# Shaping a minibinder interface on the enamine deaminase RidA

The target is RidA from Actinomycetota: MTVTLVHPERVNRVDVHHQVADTRGTRTVYLAGQVSWDTEGNLVGPGDVAAQAEQAYLNIAAALDAVGATAADLAKVTVYIVDLDEAKAEQFVVGRERAAATLGVQLQQPSTWIGVTALAAPGYLVEVDATAVLP

The starting design is a 90-residue minibinder: GKSYYEEKYESLLKYIEEFAKNGGELRDFLEYFENYSFSAMKVLFEDAIKATKDPELREKIKKLLEKVKSKAEEVGGEYGSNVTGKEILQ

Here is the predicted structure of the unmutated complex.
Amino acid sequence: MTVTLVHPERVNRVDVHHQVADTRGTRTVYLAGQVSWDTEGNLVGPGDVAAQAEQAYLNIAAALDAVGATAADLAKVTVYIVDLDEAKAEQFVVGRERAAATLGVQLQQPSTWIGVTALAAPGYLVEVDATAVLP
Amino acid sequence: GKSYYEEKYESLLKYIEEFAKNGGELRDFLEYFENYSFSAMKVLFEDAIKATKDPELREKIKKLLEKVKSKAEEVGGEYGSNVTGKEILQ
């Protein structure tokens, strides 16, 4: 197994992700940060953090597919959310889990969630920066 | 038209509705969702509940959710959201 998700005993356990992804592979795949745009570059889900999180993860899966990978190969993500608060964090999880359901995978690899003032273009509320590891 | 992903998600919602309506065995439900964590099943259940107009069907979906939740909690305790259908079946 290339990516093994771990709950270490001496680190606080949380329900929203695993604290460790232990990888054994020869290919590291870096993705550009993904936002909630369709293939034409149009914003999906204006004002809707859950919809934007969902679309960002679907875009990650589409990008990984191009190199023969799936979202199960994700090792680490960093999530940027505009004006992050508790409600937006909850909506991010809703959107991530909707993507997980659609893709048929778990998306609870290690994650870092950071609040920002703005993303690169107006209307985007969520950006996900992902790295995958393959055999 | 609808994207492949939209059709996939809708098919999962329809599966939950039909399963709840027909009253099948919980084991068959969990086999269908063996690779899904409870957290993913929960959002599917919640979306199915929102979409269902028939109050009797909605209550059947809620009851199915509570059965699956209870099984996930038996396996994972307070971390039941991480538990998959496969782990419940084991």

The site has a helical part and a loop part. The binder's first and third helices lie against target Leu58 and the helical stretch from Glu97 to Leu103, while a binder loop spanning Tyr79 to Asn82 meets target Arg13 to Asp15, Gln106 and Gln108. Every verdict on binding, like every structure, comes from prediction rather than measurement. Each round edits the best binder so far, called the incumbent, and is judged against it.

## The loop at target Asp15 and the binder's third helix

Round 1 combines Gly80Pro and Ser81Asn. Binder Gly80 only grazes target Asp15, to which Ser81 makes a hydrogen bond. With both edits in place, the binder is predicted to outbind the starting design, and it becomes the incumbent. Pro80 remains marginal, but Asn81 keeps the hydrogen bond, rests against Asp15 and bonds through its backbone to target Asp15 and Gln108. Proline may stiffen the loop in a useful shape, though this round cannot apportion credit between the edits.

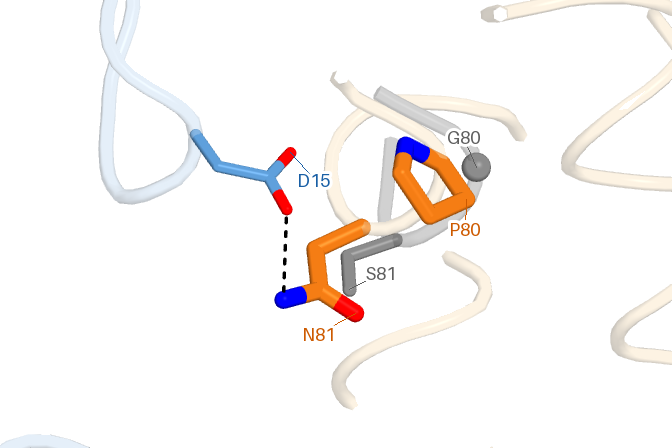
Gly80Pro and Ser81Asn beside target Asp15, with old side chains in gray, new ones in orange and target residues in blue. These views use one predicted model apiece and draw its polar contacts as dashes; the discussion ignores those that don't recur across predictions.

Round 2 makes Val43Ala in the third helix, where the valine lies against target Glu97 and Arg98. Applied to this binder, the edit is predicted to be detrimental to binding, and it is dropped. Alanine reaches only Glu97, and target Ala101 loses binder Leu12 while gaining Ala40. A methyl group is probably too short to cover the aliphatic stem of Arg98.

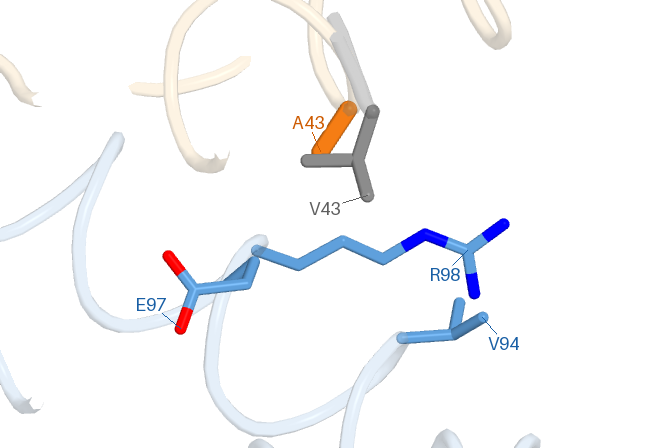
Val43Ala with target Val94, Glu97 and Arg98.

Round 3 tests Tyr79Glu. The tyrosine lies along target Arg13, Val14 and Asp15 and hydrogen-bonds to the Arg13 backbone. In the model, the edit appears detrimental to binding and is not kept. Glutamate forms a salt bridge with Arg13 but gives up Val14 and the backbone bond, while binder Asn82 loses its bond to the Asp15 backbone. The charge pair seems a poor exchange for the ring's broad surface.

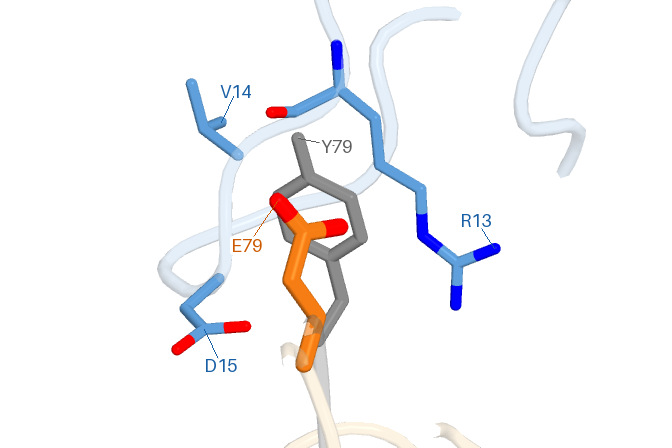
Tyr79Glu with target Arg13, Val14 and Asp15.

Round 4 replaces the same tyrosine, still spanning target Arg13 to Asp15, through Tyr79Asp. This variant's predicted grip is far looser than before, so the incumbent stands. Aspartate also pairs with Arg13, but it leaves Val14 uncovered and brings negative charge close to Asp15. Hydrogen bonds from binder Asn81 to target Gln108 and from binder Asn82 to Asp15 disappear. Repulsion probably compounds the loss of the ring.

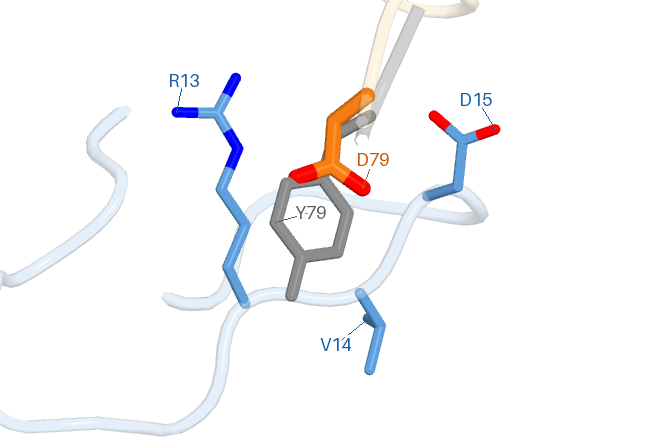
Tyr79Asp with target Arg13, Val14 and Asp15.

## Around the target helix bearing Ala101

Round 5 makes Ser37His in a binder loop, where the incumbent's serine hydrogen-bonds to target Glu97. The variant is set against the incumbent, and its computed binding is about the same, so serine stays. Histidine trades the bond for contact with target Gln106, and the gain and loss may roughly cancel.

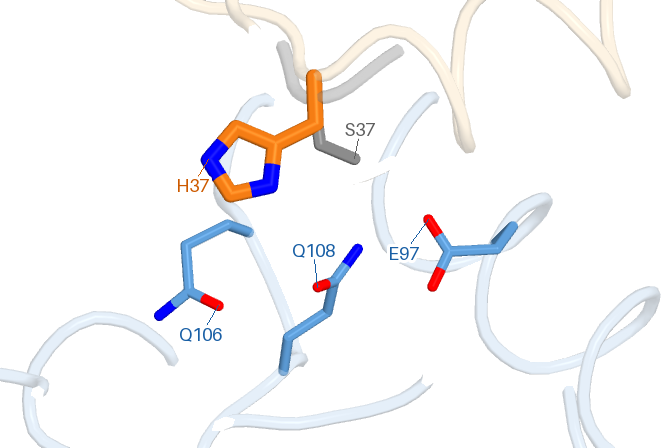
Ser37His with target Glu97, Gln106 and Gln108.

Round 6 pairs Tyr5Lys with Asp47Glu. Tyr5, in the first helix, covers target Leu58, Thr102 and Leu103, while Asp47, in the third, forms a salt bridge with target Arg98. Introducing these edits greatly lowers predicted affinity, and neither is retained. Lys5 finds a salt bridge with target Glu54 but loses Leu103, and Glu47 makes only slight contact with Arg98. Binder Tyr9 also slips off target Ala101. Poorer hydrophobic cover, the broken Arg98 bridge or both could be responsible.

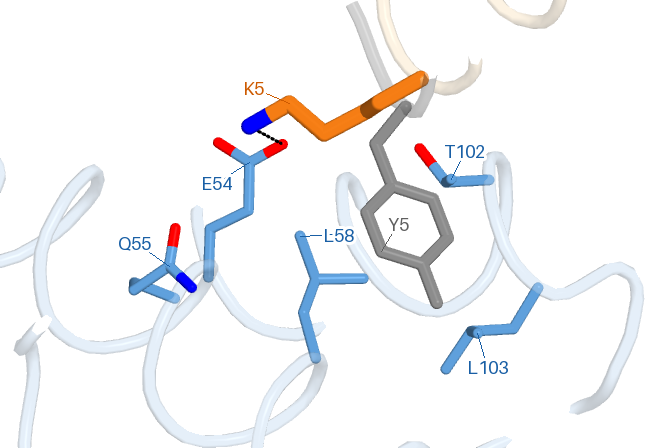
Tyr5Lys with target Glu54, Gln55, Leu58, Thr102 and Leu103.

Round 7 applies Val43Trp to the valine resting on target Glu97 and Arg98. With tryptophan in place, the binder is predicted to underperform the incumbent by a wide margin, and valine remains. The modelled placement is too uncertain for new contacts to be described. One plausible reading is that the bulky indole cannot fit between the two proteins' helices.

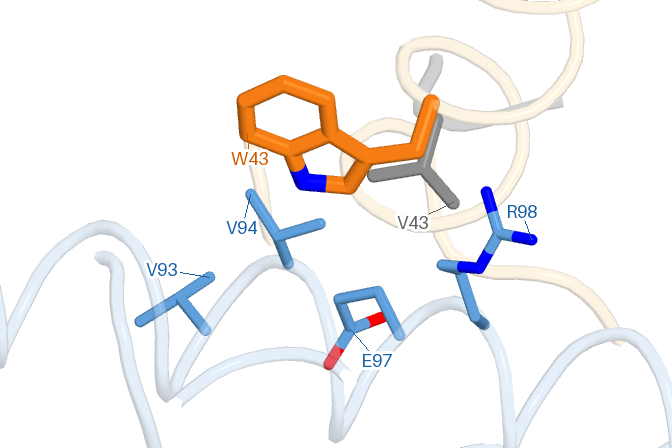
Val43Trp with target Val93, Val94, Glu97 and Arg98.

Round 8 makes Tyr36His. This loop tyrosine touches target Ala101 and Gly104 and hydrogen-bonds to the Ala101 backbone. Applied to this binder, the edit is predicted to benefit binding, and it is carried forward. Histidine preserves those contacts, while binder Ala40 settles against target Ala100 and Ala101 and binder Tyr5 loses target Leu103. The smaller ring may let the third helix sit closer while still supplying a hydrogen-bond donor.

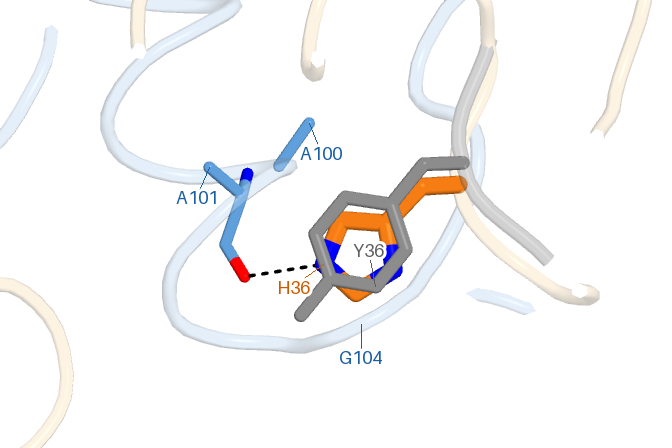
Tyr36His with target Ala100, Ala101 and Gly104.

## The binder's Tyr79 loop and first helix

Round 9 tests Asn82Ser. In the incumbent, the asparagine lies against target His7 and His18 and hydrogen-bonds to His7, Gln108 and the Asp15 backbone. The edit appears beneficial to predicted binding, and the variant becomes the incumbent. Serine merely brushes target Asp15, His18 and Gln108, so its own contacts do not explain the gain. However, binder Asn81 acquires a bond to the Asp15 backbone and binder Tyr5 recovers target Leu103, suggesting that a smaller residue lets other parts seat better.

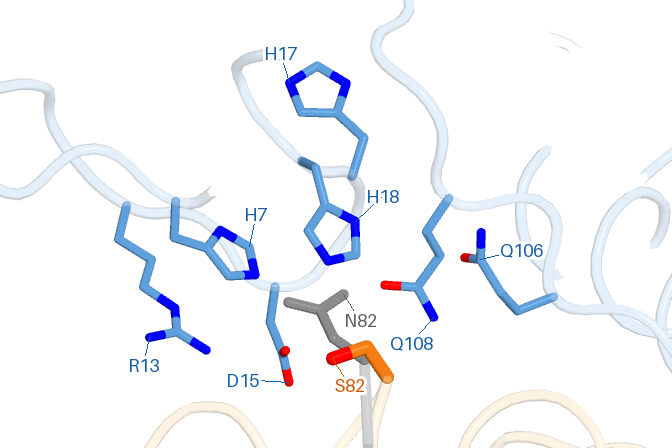
Asn82Ser with target His7, Arg13, Asp15, His17, His18, Gln106 and Gln108.

Round 10 restores a starting residue through Asn81Ser. The asparagine leans on target Asp15, bonds to its side chain and backbone, and also bonds to target Gln108. The variant's modelled grip is neither appreciably tighter nor looser, and Asn81 stays. Serine loses the bond to the Asp15 backbone, but its side chain still engages Asp15 and its own backbone holds Asp15 and Gln108. These shared bonds seem sufficient, which hints that Pro80 mattered in round 1.

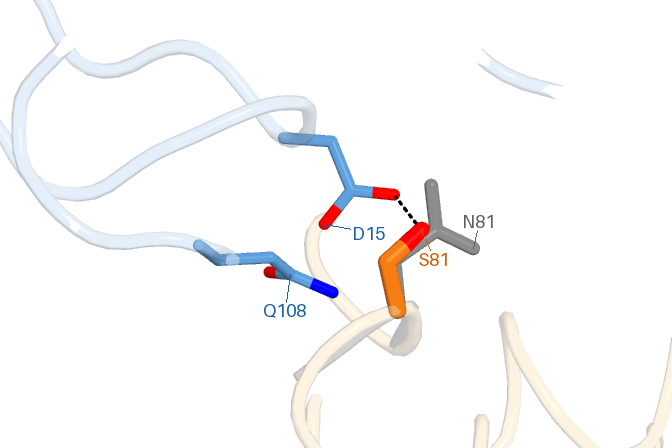
Asn81Ser with target Asp15 and Gln108.

Round 11 combines Tyr5Leu and Pro80Leu. The tyrosine covers target Leu58, Thr102 and Leu103, whereas the proline just skims target Asp15. Set against the incumbent, the variant shows inferior computed binding and is discarded. Leu5 misses Leu103, Leu80 remains peripheral, and binder Asn81 loses its bond to the Asp15 backbone. Shorter reach at position 5 or a more flexible loop could each account for the decline.

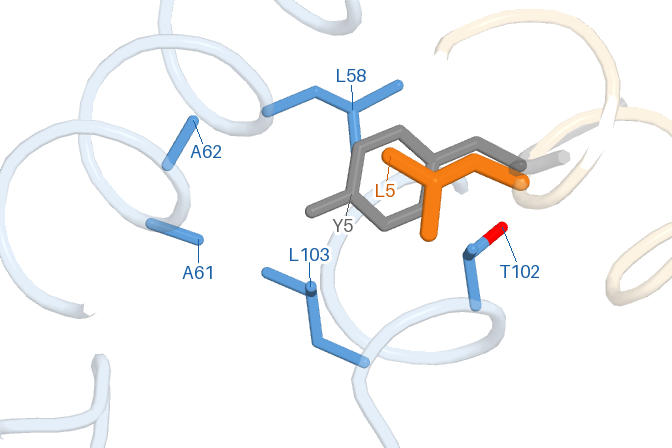
Tyr5Leu with target Leu58, Ala61, Ala62, Thr102 and Leu103.

Round 12 reverses a charge with Glu78Lys, at a loop residue in only glancing contact with target Asp15. Introducing it keeps predicted affinity about level, and it is not adopted. Lysine has equally little contact with Asp15, so the position probably faces solvent, where charge matters less.

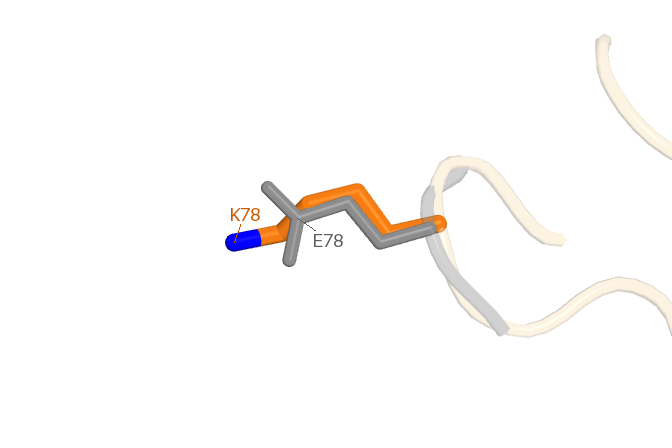
Glu78Lys, with no target residue near enough to be drawn.

Round 13 makes Tyr79Arg, where the ring lies across target Arg13, Val14 and Asp15. With arginine in place, the binder is expected to underperform the incumbent, so tyrosine is retained. Arginine touches the same residues and adds backbone hydrogen bonding with Arg13, so the contacts alone do not explain the loss. Ordering a flexible, positive side chain beside another arginine may be costly.

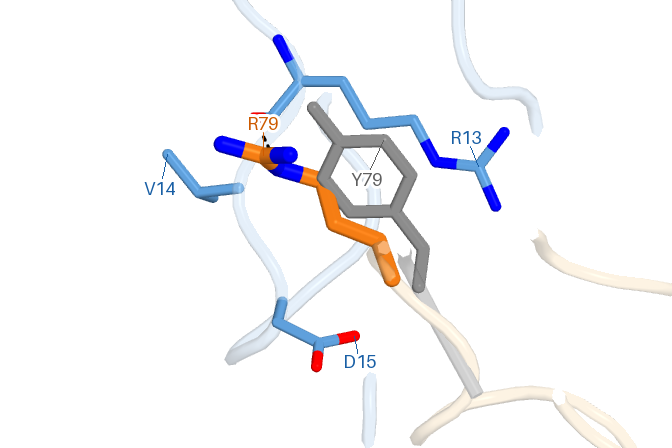
Tyr79Arg with target Arg13, Val14 and Asp15.

Round 14 tests Leu12Tyr in the first helix, where the leucine sits against target Ala101. The edit is predicted to be strongly detrimental to binding and is rejected. Tyrosine makes only faint contact with target Ala101, Thr102 and Gly104. Elsewhere, binder Tyr9 gains target Thr102, binder Asn35 and Thr84 gain target Gln106, and binder Asn81 loses its bond to the target Asp15 backbone. Such scattered changes suggest that the larger ring pushes the binder into a poorer seating.

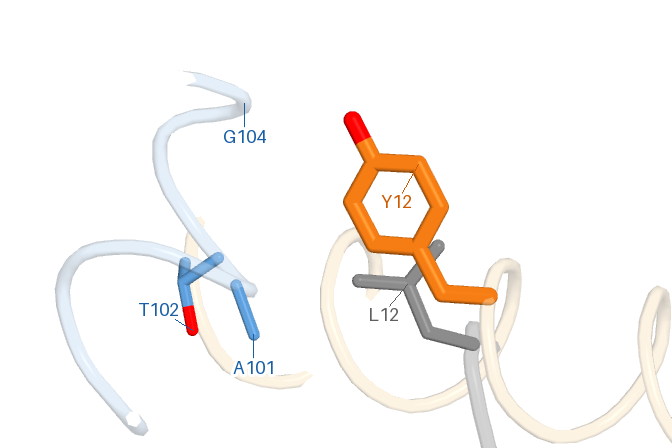
Leu12Tyr with target Ala101, Thr102 and Gly104.

Round 15 joins Glu78Lys and Asn81Ser. The glutamate scarcely meets target Asp15, while the asparagine bonds to target Asp15 and Gln108. The pair appears inconsequential for computed binding, and the incumbent is unchanged. Lys78 stays at the margin and Ser81 maintains bonds to both target residues, consistent with the behaviour of each edit alone.

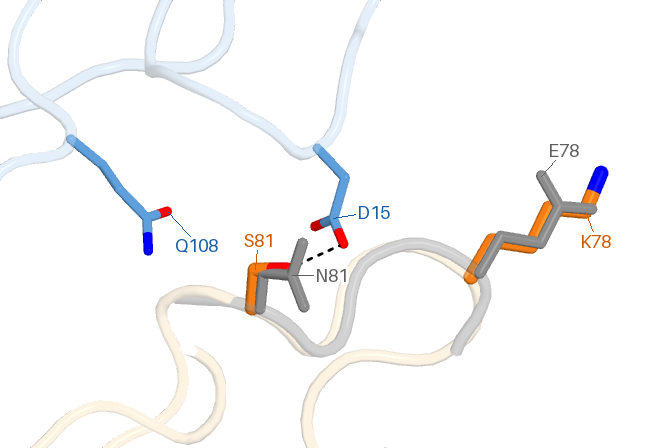
Glu78Lys and Asn81Ser with target Asp15 and Gln108.

Round 16 makes Tyr79Asn, replacing the ring that spans target Arg13 to Asp15. The variant's predicted grip is looser than before, and it is set aside. Asparagine contacts only Arg13, and binder Asn81 loses its bond to the Asp15 backbone. Because asparagine is neutral, the result suggests that the ring's shape matters apart from any effect of charge.

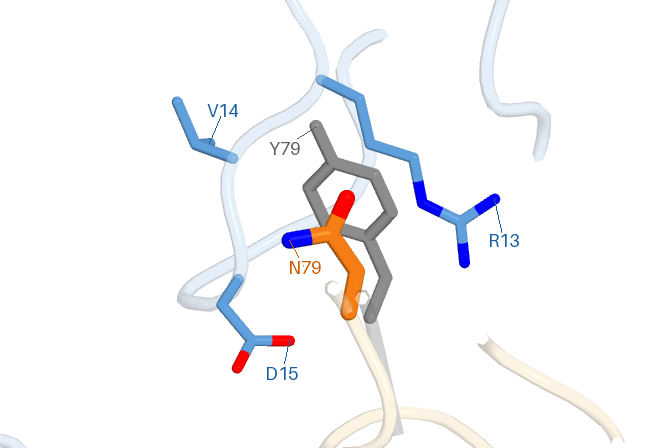
Tyr79Asn with target Arg13, Val14 and Asp15.

## The interface as a whole

The best design carries Tyr36His, Gly80Pro, Ser81Asn and Asn82Ser. Its interface is modelled with confidence, and it is predicted to bind far better than the starting design.

Its sequence is: GKSYYEEKYESLLKYIEEFAKNGGELRDFLEYFENHSFSAMKVLFEDAIKATKDPELREKIKKLLEKVKSKAEEVGGEYPNSVTGKEILQ

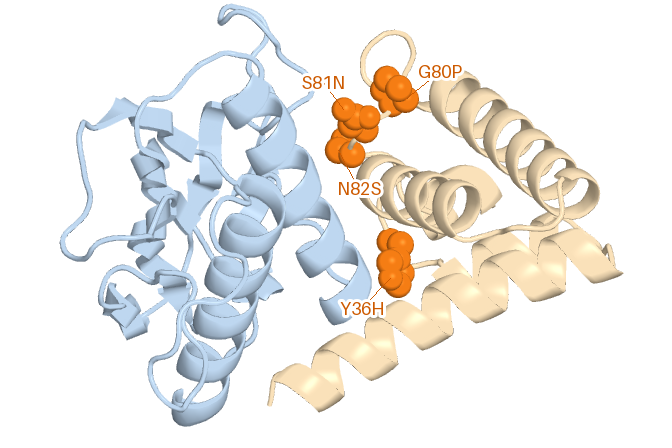
The whole final complex, with the target in pale blue, the binder in pale orange and side chains that differ from the start as orange spheres.

On the target's helical surface, the predictions favor closely fitted side chains: binder Leu12 against target Ala101, and a medium-sized Val43 against target Glu97 and Arg98. Histidine is preferred to tyrosine at binder position 36, where it bonds to the Ala101 backbone. Binder Tyr5 over the target's Leu58 and Leu103 patch, and binder Asp47 paired with Arg98, seem worth preserving, although each is changed only alongside another edit.

At the target's loops, the predictions favor tyrosine at binder position 79, probably proline at 80, asparagine or serine at 81 to bond with target Asp15 and Gln108, and a small serine at 82. Binder positions 37 and 78 tolerate the edits tried. The predictions argue against large aromatics at 12 and 43, against shrinking 43, and against exchanging the ring at 79 for a charged or small polar side chain, above all an aspartate beside target Asp15.